Design review of a minibinder against a Halobacteriales ester cyclase

Target, ester cyclase from Halobacteriales: MVTTTRENKDVVRHYIEDAWNEAALDLVEDLIAAEAPHHDPTLSDRPDGPAGRKQSIQVYHTACPDVHISIEEMVAEDDLVAVRWTGRGTHEGELMGIEPTGTEIEITGMSINRMNEGQIAETWEVYDTHGMLQQIGVLPKQPTG

Starting binder: DDDDDDDDDDDEVRELLKRAQEIYKNHGVPPEMFEIFFELISKNSSKGNHKSIIKLMKIHIEHQLRQIEALQQ

Structure prediction before any mutation:
């Protein structure tokens, strides 16, 4: 059976809303292809496929137990599903060695997902890692030079 | 010409992406994060595919560059 763009959008929505937002790690195995690369500018040292996706979910849910990804816009063409998203959370746990600051974080980003046979086969994430670090106070504004 | 032709949009997005890639390199974002975007523009130029994805890319990148510039103030 050939998957449609509607079916591909449903898989990506299911991954974000049910696997990612709910930390339902068992769903990751169903929705992410076995060796699917995930190009994430913040978390670069993880295995491909479901194992790396589970690690990413756990990192962010540990750092922000209230984390939530909102889908702002989703489009699908051919085998691609692109999502413009907003991630929100409160820095209540350790994040990349940084003790919790209690700061509310809001990051906008975009992902492009390549689909294969009803699974996410590769994902590219683009969002401002520098801005995230500034929100929690790790990178202060530079003085005027 | 400026009718419903997408050529100006592709060139504008390509230049926007080059600027973003340069700025993000200095902010710890690997240049590989932008390679899919350039690939999509190249495919669009030859076939006109992925117009909606390219519009979404432009919106996101323009927003991100404004946020980065505001944080540098």
């Amino acid at each position: 059976m050939v998957t449609t763009t509607r079916e591909n959008k449903d898989v990506v929505r299911h991954y974000i809303e049910d696997a990612w937002n709910e930390a339902a790690l068992d769903l990751v195995e169903d929705l992410i292809a076995a060796e699917a690369p995930h190009h994430d500018p913040t978390l670069s040292d993880r295995p491909d496929g479901p194992a790396g996706r589970k690690q990413s979910i756990q990192v962010y849910h540990t750092a922000c137990p209230d984390v939530h990804i909102s889908i702002e816009e989703m489009v699908a063409e051919d085998d691609l599903v692109a999502v413009r998203w907003t991630g929100r959370g409160t820095h209540e746990g350790e994040l990349m060695g940084i003790e919790p600051t209690g700061t509310e974080i809001e990051i906008t980003g975009m992902s492009i997902n390549r689909m294969n046979e009803g699974q996410i086969a590769e994902t590219w994430e683009v969002y401002d890692t520098h801005g995230m670090l500034q929100q929690i106070g790790v990178l202060p504004k530079q003085p005027t030079g | 010409d400026d009718d419903d032709d997408d050529d100006d949009d592709d060139d504008e997005v390509r230049e926007l992406l080059k600027r973003a890639q340069e700025i993000y390199k200095n902010h710890g974002v690997p240049p590989e994060m932008f390679e899919i975007f350039f690939e999509l523009i190249s495919k669009n130029s030859s076939k006109g595919n992925h117009k909606s994805i390219i519009k979404l890319m432009k919106i996101h990148i323009e927003h991100q560059l404004r946020q980065i510039e505001a944080l540098q103030q």

All structures and binding effects reported here were computed, and none were measured.

Carrying D10A, H50Q and L71A, the binder was predicted to bind less well than the start, which remained the incumbent. Binder H50, in a loop, had hydrogen-bonded to target E77 and D78, L71 had rested on target Q134, and D10 had no lasting contact. The variant could not be placed reliably, leaving the cause open.

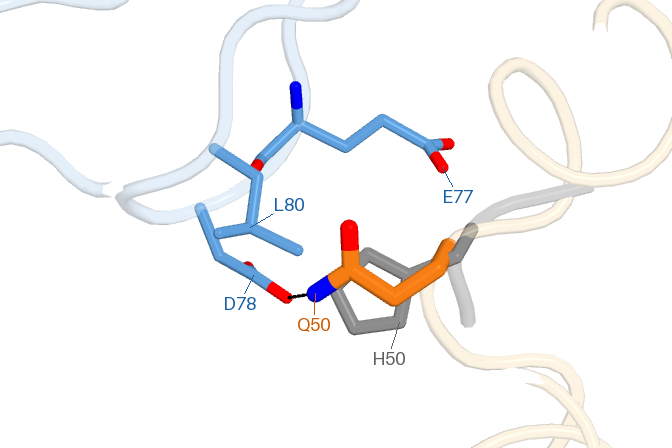
H50Q, with the old side chain gray, the new one orange, and target E77, D78 and L80 blue. Each close-up shows one of several predicted models, with close polar atoms joined by dashes; the text follows the consensus of the predictions, so the two can differ.

With H60N and L71D, both in helix 3, the modelled association seemed to deteriorate sharply. Binder H60 had lain against target G109 and M110. No dependable pose emerged, but losing that ring or putting a charge at position 71 could have spoiled the packing.

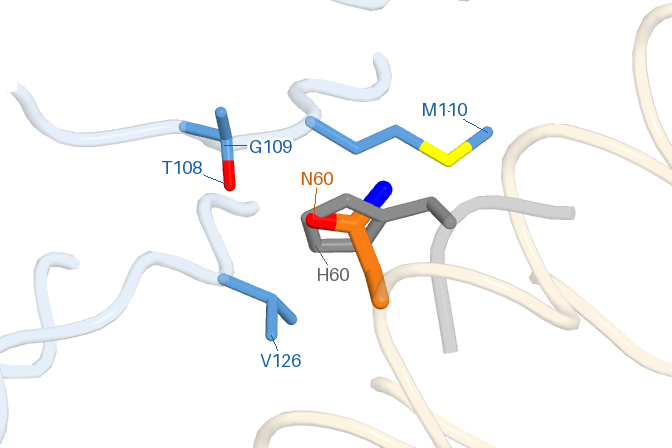
H60N beside target T108, G109, M110 and V126.

What F37S, N49R and A70G did, basically, was reduce predicted binding. Binder F37, in helix 2, had packed against target I112 and V126, while N49 and A70 made little or no contact. The new pose was uncertain, but a small polar serine plausibly suited that hydrophobic patch poorly.

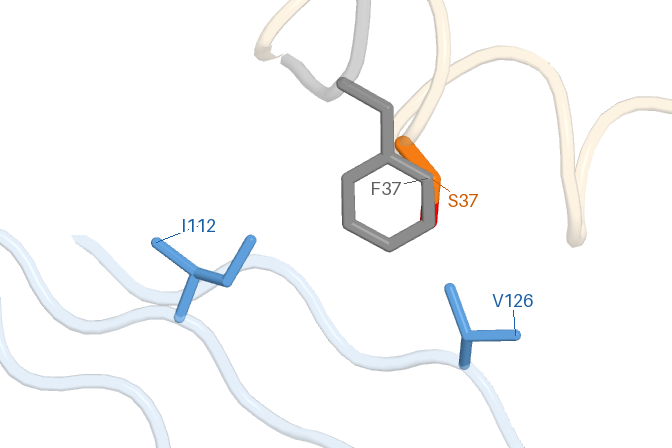
F37S beside target I112 and V126.

The affinity prediction for H27E and M33Q was a decline from the incumbent. Binder H27, in helix 1, had packed against and hydrogen-bonded to target H130, and M33, in helix 2, had covered target H39, D40 and P41. Without a trustworthy pose, neither change could be singled out.

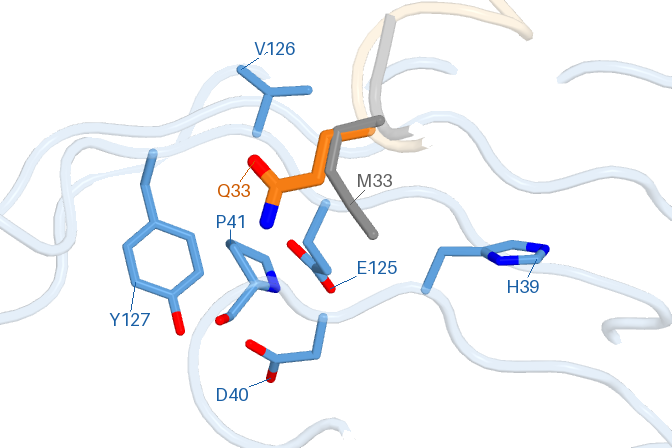
M33Q laid onto the earlier pose, near target H39, D40, P41 and Y127.

When Y24W, M33Q and L71F were made, predicted binding was comparable, and the incumbent stayed. In a shifted pose, binder Q33 touched target P41 and hydrogen-bonded to the target Y127 backbone, while F71 reached target K141 as well as Q134. Binder W24 found no steady partner, and I36 left target W124. Gains and losses may have cancelled.

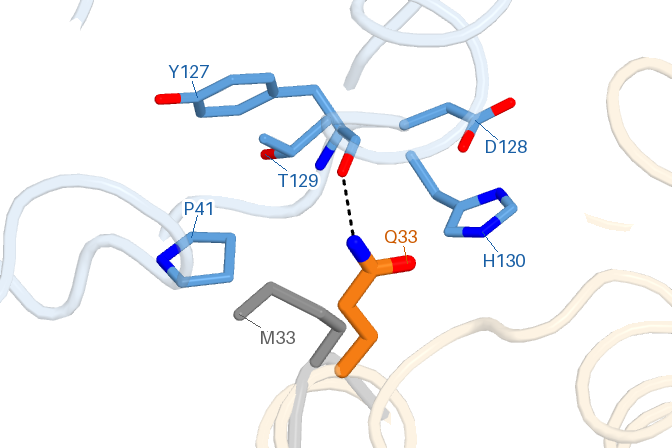
M33Q near target P41 and Y127, with the old binder laid onto the new pose.

The binder bearing L56M and I68V was expected to stick about as well as the incumbent, and was not kept. In helix 3, M56 retained leucine's contacts with target E73, A82, R84 and M110 and added M74, V75 and V83. Binder position 68 still only grazed target D128. Touching more residues brought no evident gain.

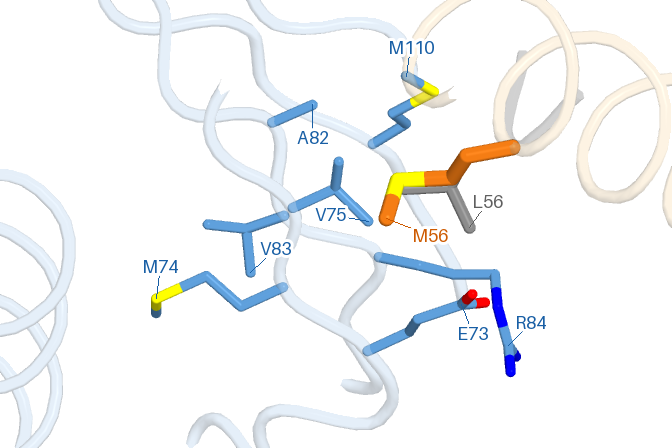
L56M among target E73, V75, A82, R84 and M110.

Carrying M33I and Q67Y, the binder was impaired in predicted binding. Binder M33 had lain on the target's P41 loop, and Q67 had only brushed target T108. A branched isoleucine or bulky tyrosine may have fitted badly, but the pose was too uncertain to tell.

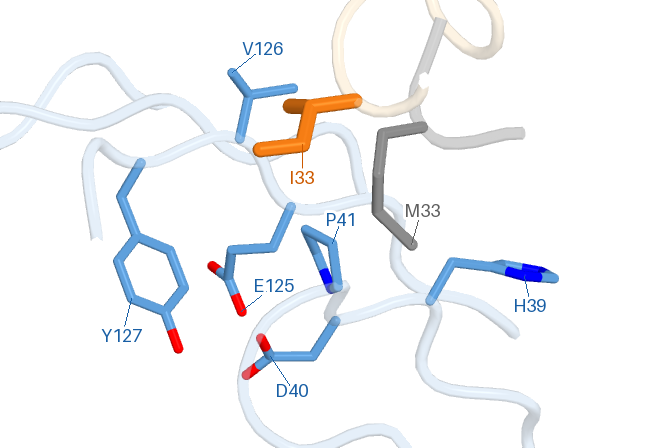
M33I near target H39, D40, P41 and V126.

With L56E and L71I, the computed association seemed to deteriorate greatly, and no reliable pose remained. Since methionine had been tolerated at binder position 56, a likely problem was placing a charge against target A82 and M110, close to acidic E73. L71I could also have contributed.

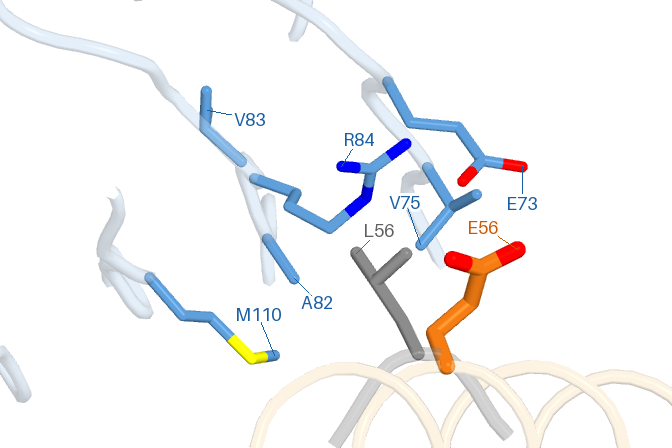
L56E laid onto the earlier pose, among target E73, A82, R84 and M110.

What F37V and N49A did was cut predicted binding severely. The variant had no settled placement, though valine may have been too short to span target I112 and V126 as phenylalanine had. Both steps that replaced binder F37 also replaced N49, so their effects were not separated.

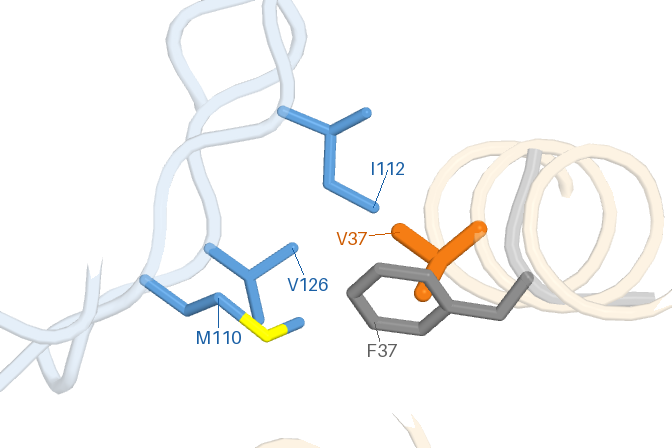
F37V beside target M110, I112 and V126.

For V29I and I53V, predicted affinity declined from the incumbent. Binder V29, in a loop, had touched target P41, and I53, in helix 3, had nestled among target V75, E77, L80 and A82. Shortening I53 may have left a gap, although there was no firm pose to confirm it.

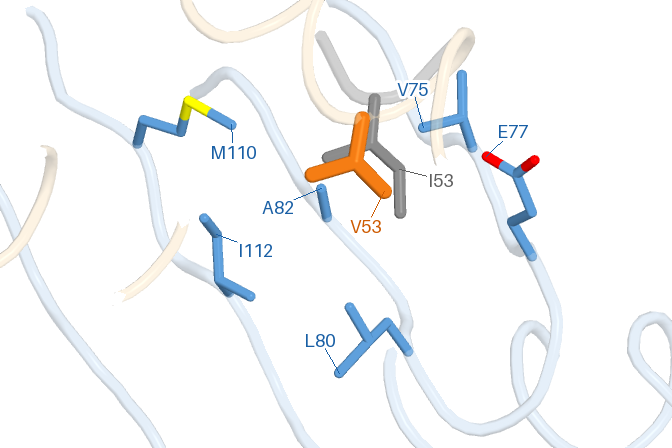
I53V among target V75, E77, L80 and A82.

Once M57I and L71A were made, binding was predicted to be better, and this became the incumbent. Binder I57 kept the contact with target M110, while A71 only skimmed target Q134 and K141. Binder F37 gained target M110 and binder L40 gained target I112, suggesting a closer fit of helix 2. L71A had also appeared in the first step, so a large side chain there seemed dispensable, without alanine being clearly helpful.

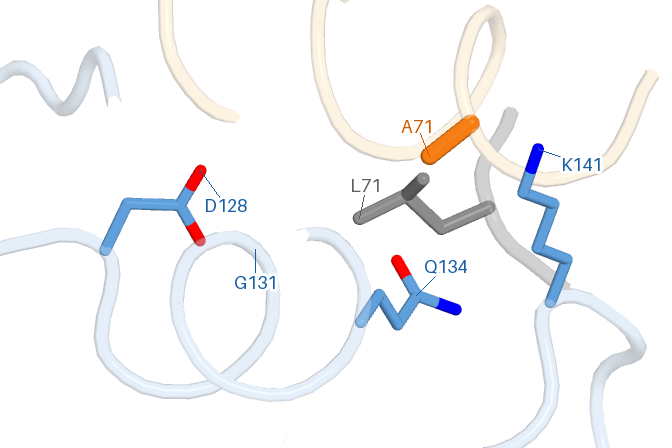
L71A near target Q134 and K141.

The binder bearing H27Y, E35D and I36V was predicted to stick better than the incumbent, and replaced it. Binder Y27 lay against target H130 and P143 as histidine had, but without the hydrogen bond. Binder V36 kept target W124 and lost I112, and position 35 stayed off the interface. The larger ring may have helped, but the contacts did not clearly explain the gain.

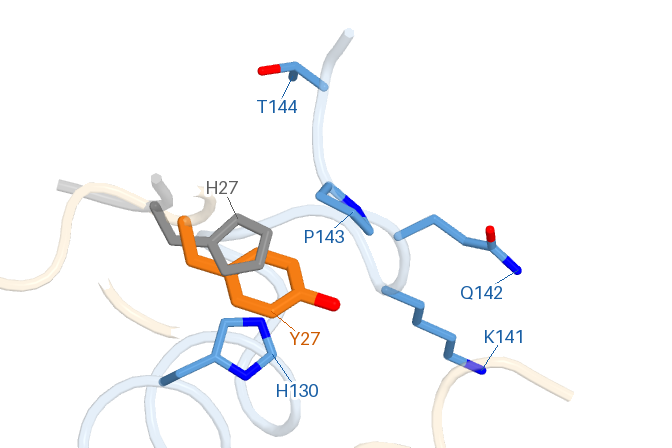
H27Y beside target H130, Q142 and P143.

Carrying L56Y, I59V and Q64E, the binder was heavily impaired in modelled binding and could not be placed with confidence. Binder I59 had leaned on target R84, and Q64 had grazed target D128. Tyrosine may have overfilled the leucine's site, or the new glutamate may have repelled target D128.

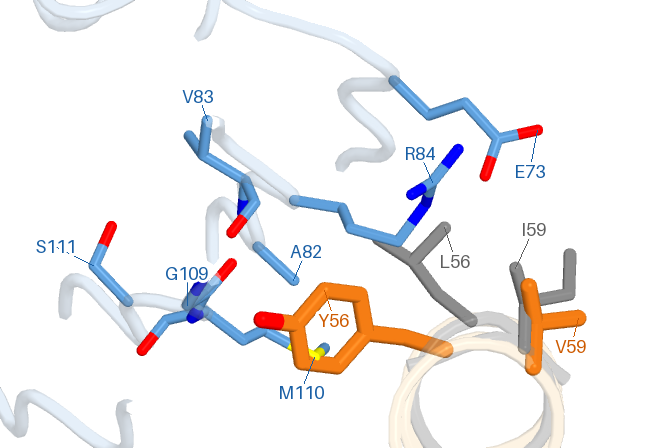
L56Y and I59V laid onto the earlier pose, near target E73, A82, R84 and M110.

With E39D, H60F and R66Q, the predicted association seemed to improve, and all three were kept. Only position 60 contacted the target, where phenylalanine retained G109 and M110 and exchanged R84 for V126. A nonpolar ring plausibly suited this hydrophobic surface, consistent with the poor result of the step containing H60N.

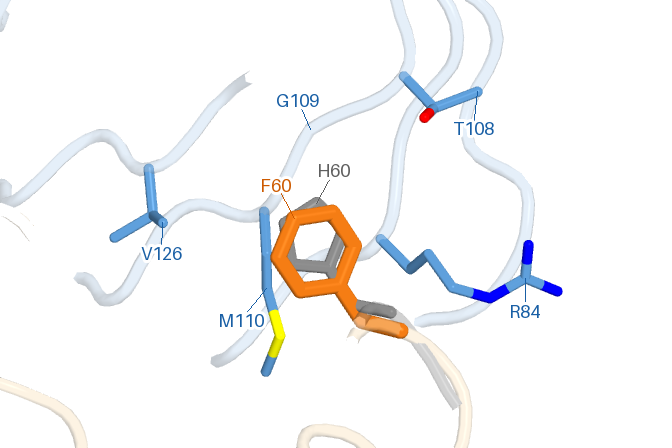
H60F among target R84, G109, M110 and V126.

What V29L and G48K did, basically, was boost predicted binding, and both loop changes were carried forward. Binder V29 by then rested on target H130, as did its replacement, while position 48 had no steady contact. Binder Y24 left target D128 and formed hydrogen bonds to target T129 and the backbone of T129 and H130, so the benefit may have been indirect. Binder V36 lost a contact it had regained with target I112.

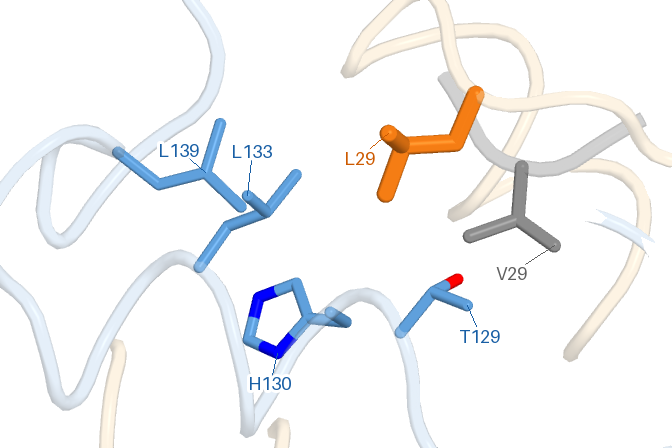
V29L near target T129, H130, L133 and L139.

The affinity prediction for M33Q, L40F and H50P was a drop from the incumbent. Binder Q33 kept target V126 but lost P41 and Y127. Binder F40 added target L80 and W124 to I112, and position 50 stayed on target L80. Despite new packing elsewhere, binder Y24 lost its hydrogen bonds, which may have outweighed the gains.

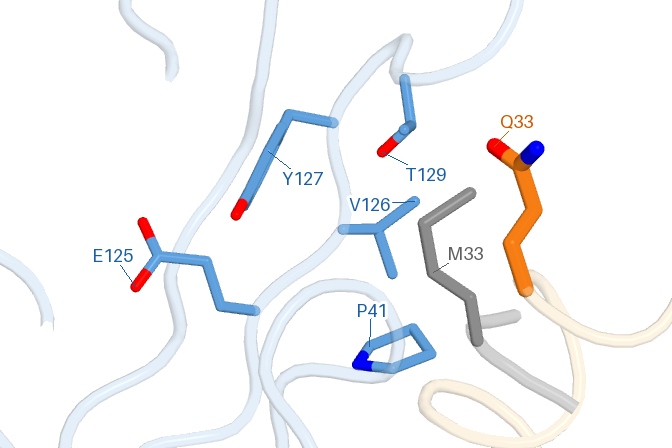
M33Q near target P41, V126 and Y127.

When S52A and I59L were made, binding was expected to be far poorer. Binder A52 kept the backbone hydrogen bond to target E77 but, lacking a hydroxyl, lost the side-chain one, along with contact with target V75. Binder position 59 came away from target R84, the pose shifted, and the binder's Y24 hydrogen bonds vanished again. A new bond from binder D39 to target W124 apparently did not compensate.

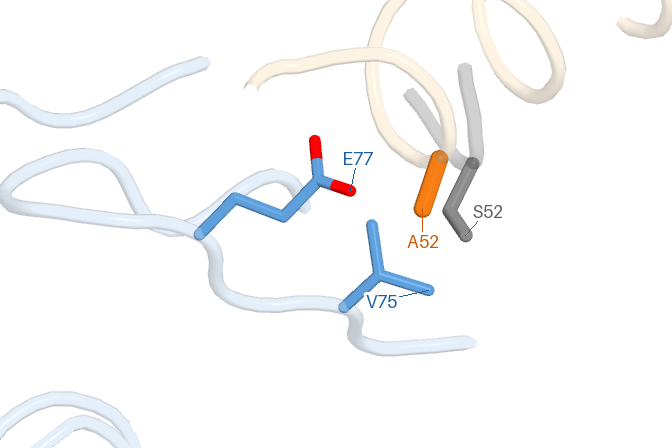
S52A beside target V75 and E77.

The best design carried H27Y, V29L, E35D, I36V, E39D, G48K, M57I, H60F, R66Q and L71A. It was predicted to bind far better than the start, with a confidently modelled interface.

Final binder: DDDDDDDDDDDEVRELLKRAQEIYKNYGLPPEMFDVFFDLISKNSSKKNHKSIIKLIKIFIEHQLQQIEAAQQ

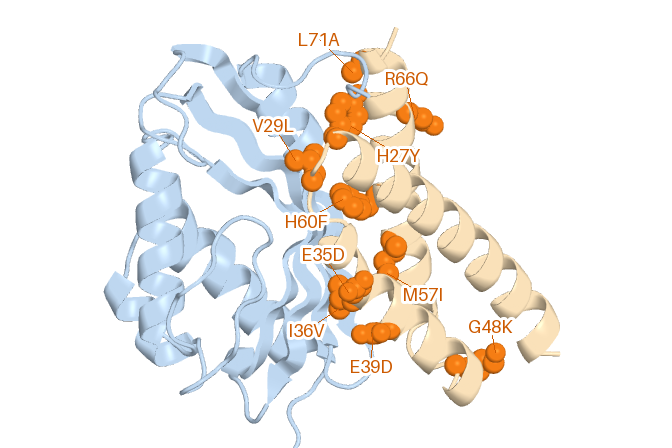
The final complex, with the target pale blue, the binder pale orange and side chains that differ from the start as orange spheres.

The predictions favored hydrophobic cover of the target's strands around A82, M110, I112 and V126, although no change was tested alone. On the binder, this meant phenylalanine at 37 and 60, isoleucine at 53 and 57, and leucine or methionine at 56. Binder M33 covered target P41, while Y27 and L29 packed against target H130. Hydrogen bonds flanked this core: binder S52 and the backbone of residues 51 to 53 held target E77, and binder Y24 held target T129 and H130.

The predictions disfavored designs with small side chains at binder positions 37 or 60, glutamate or tyrosine at 56, valine at 53, or alanine at 52. Replacing binder M33 was never part of a gain, and extra packing did not pay when the Y24 hydrogen bonds were lost with it.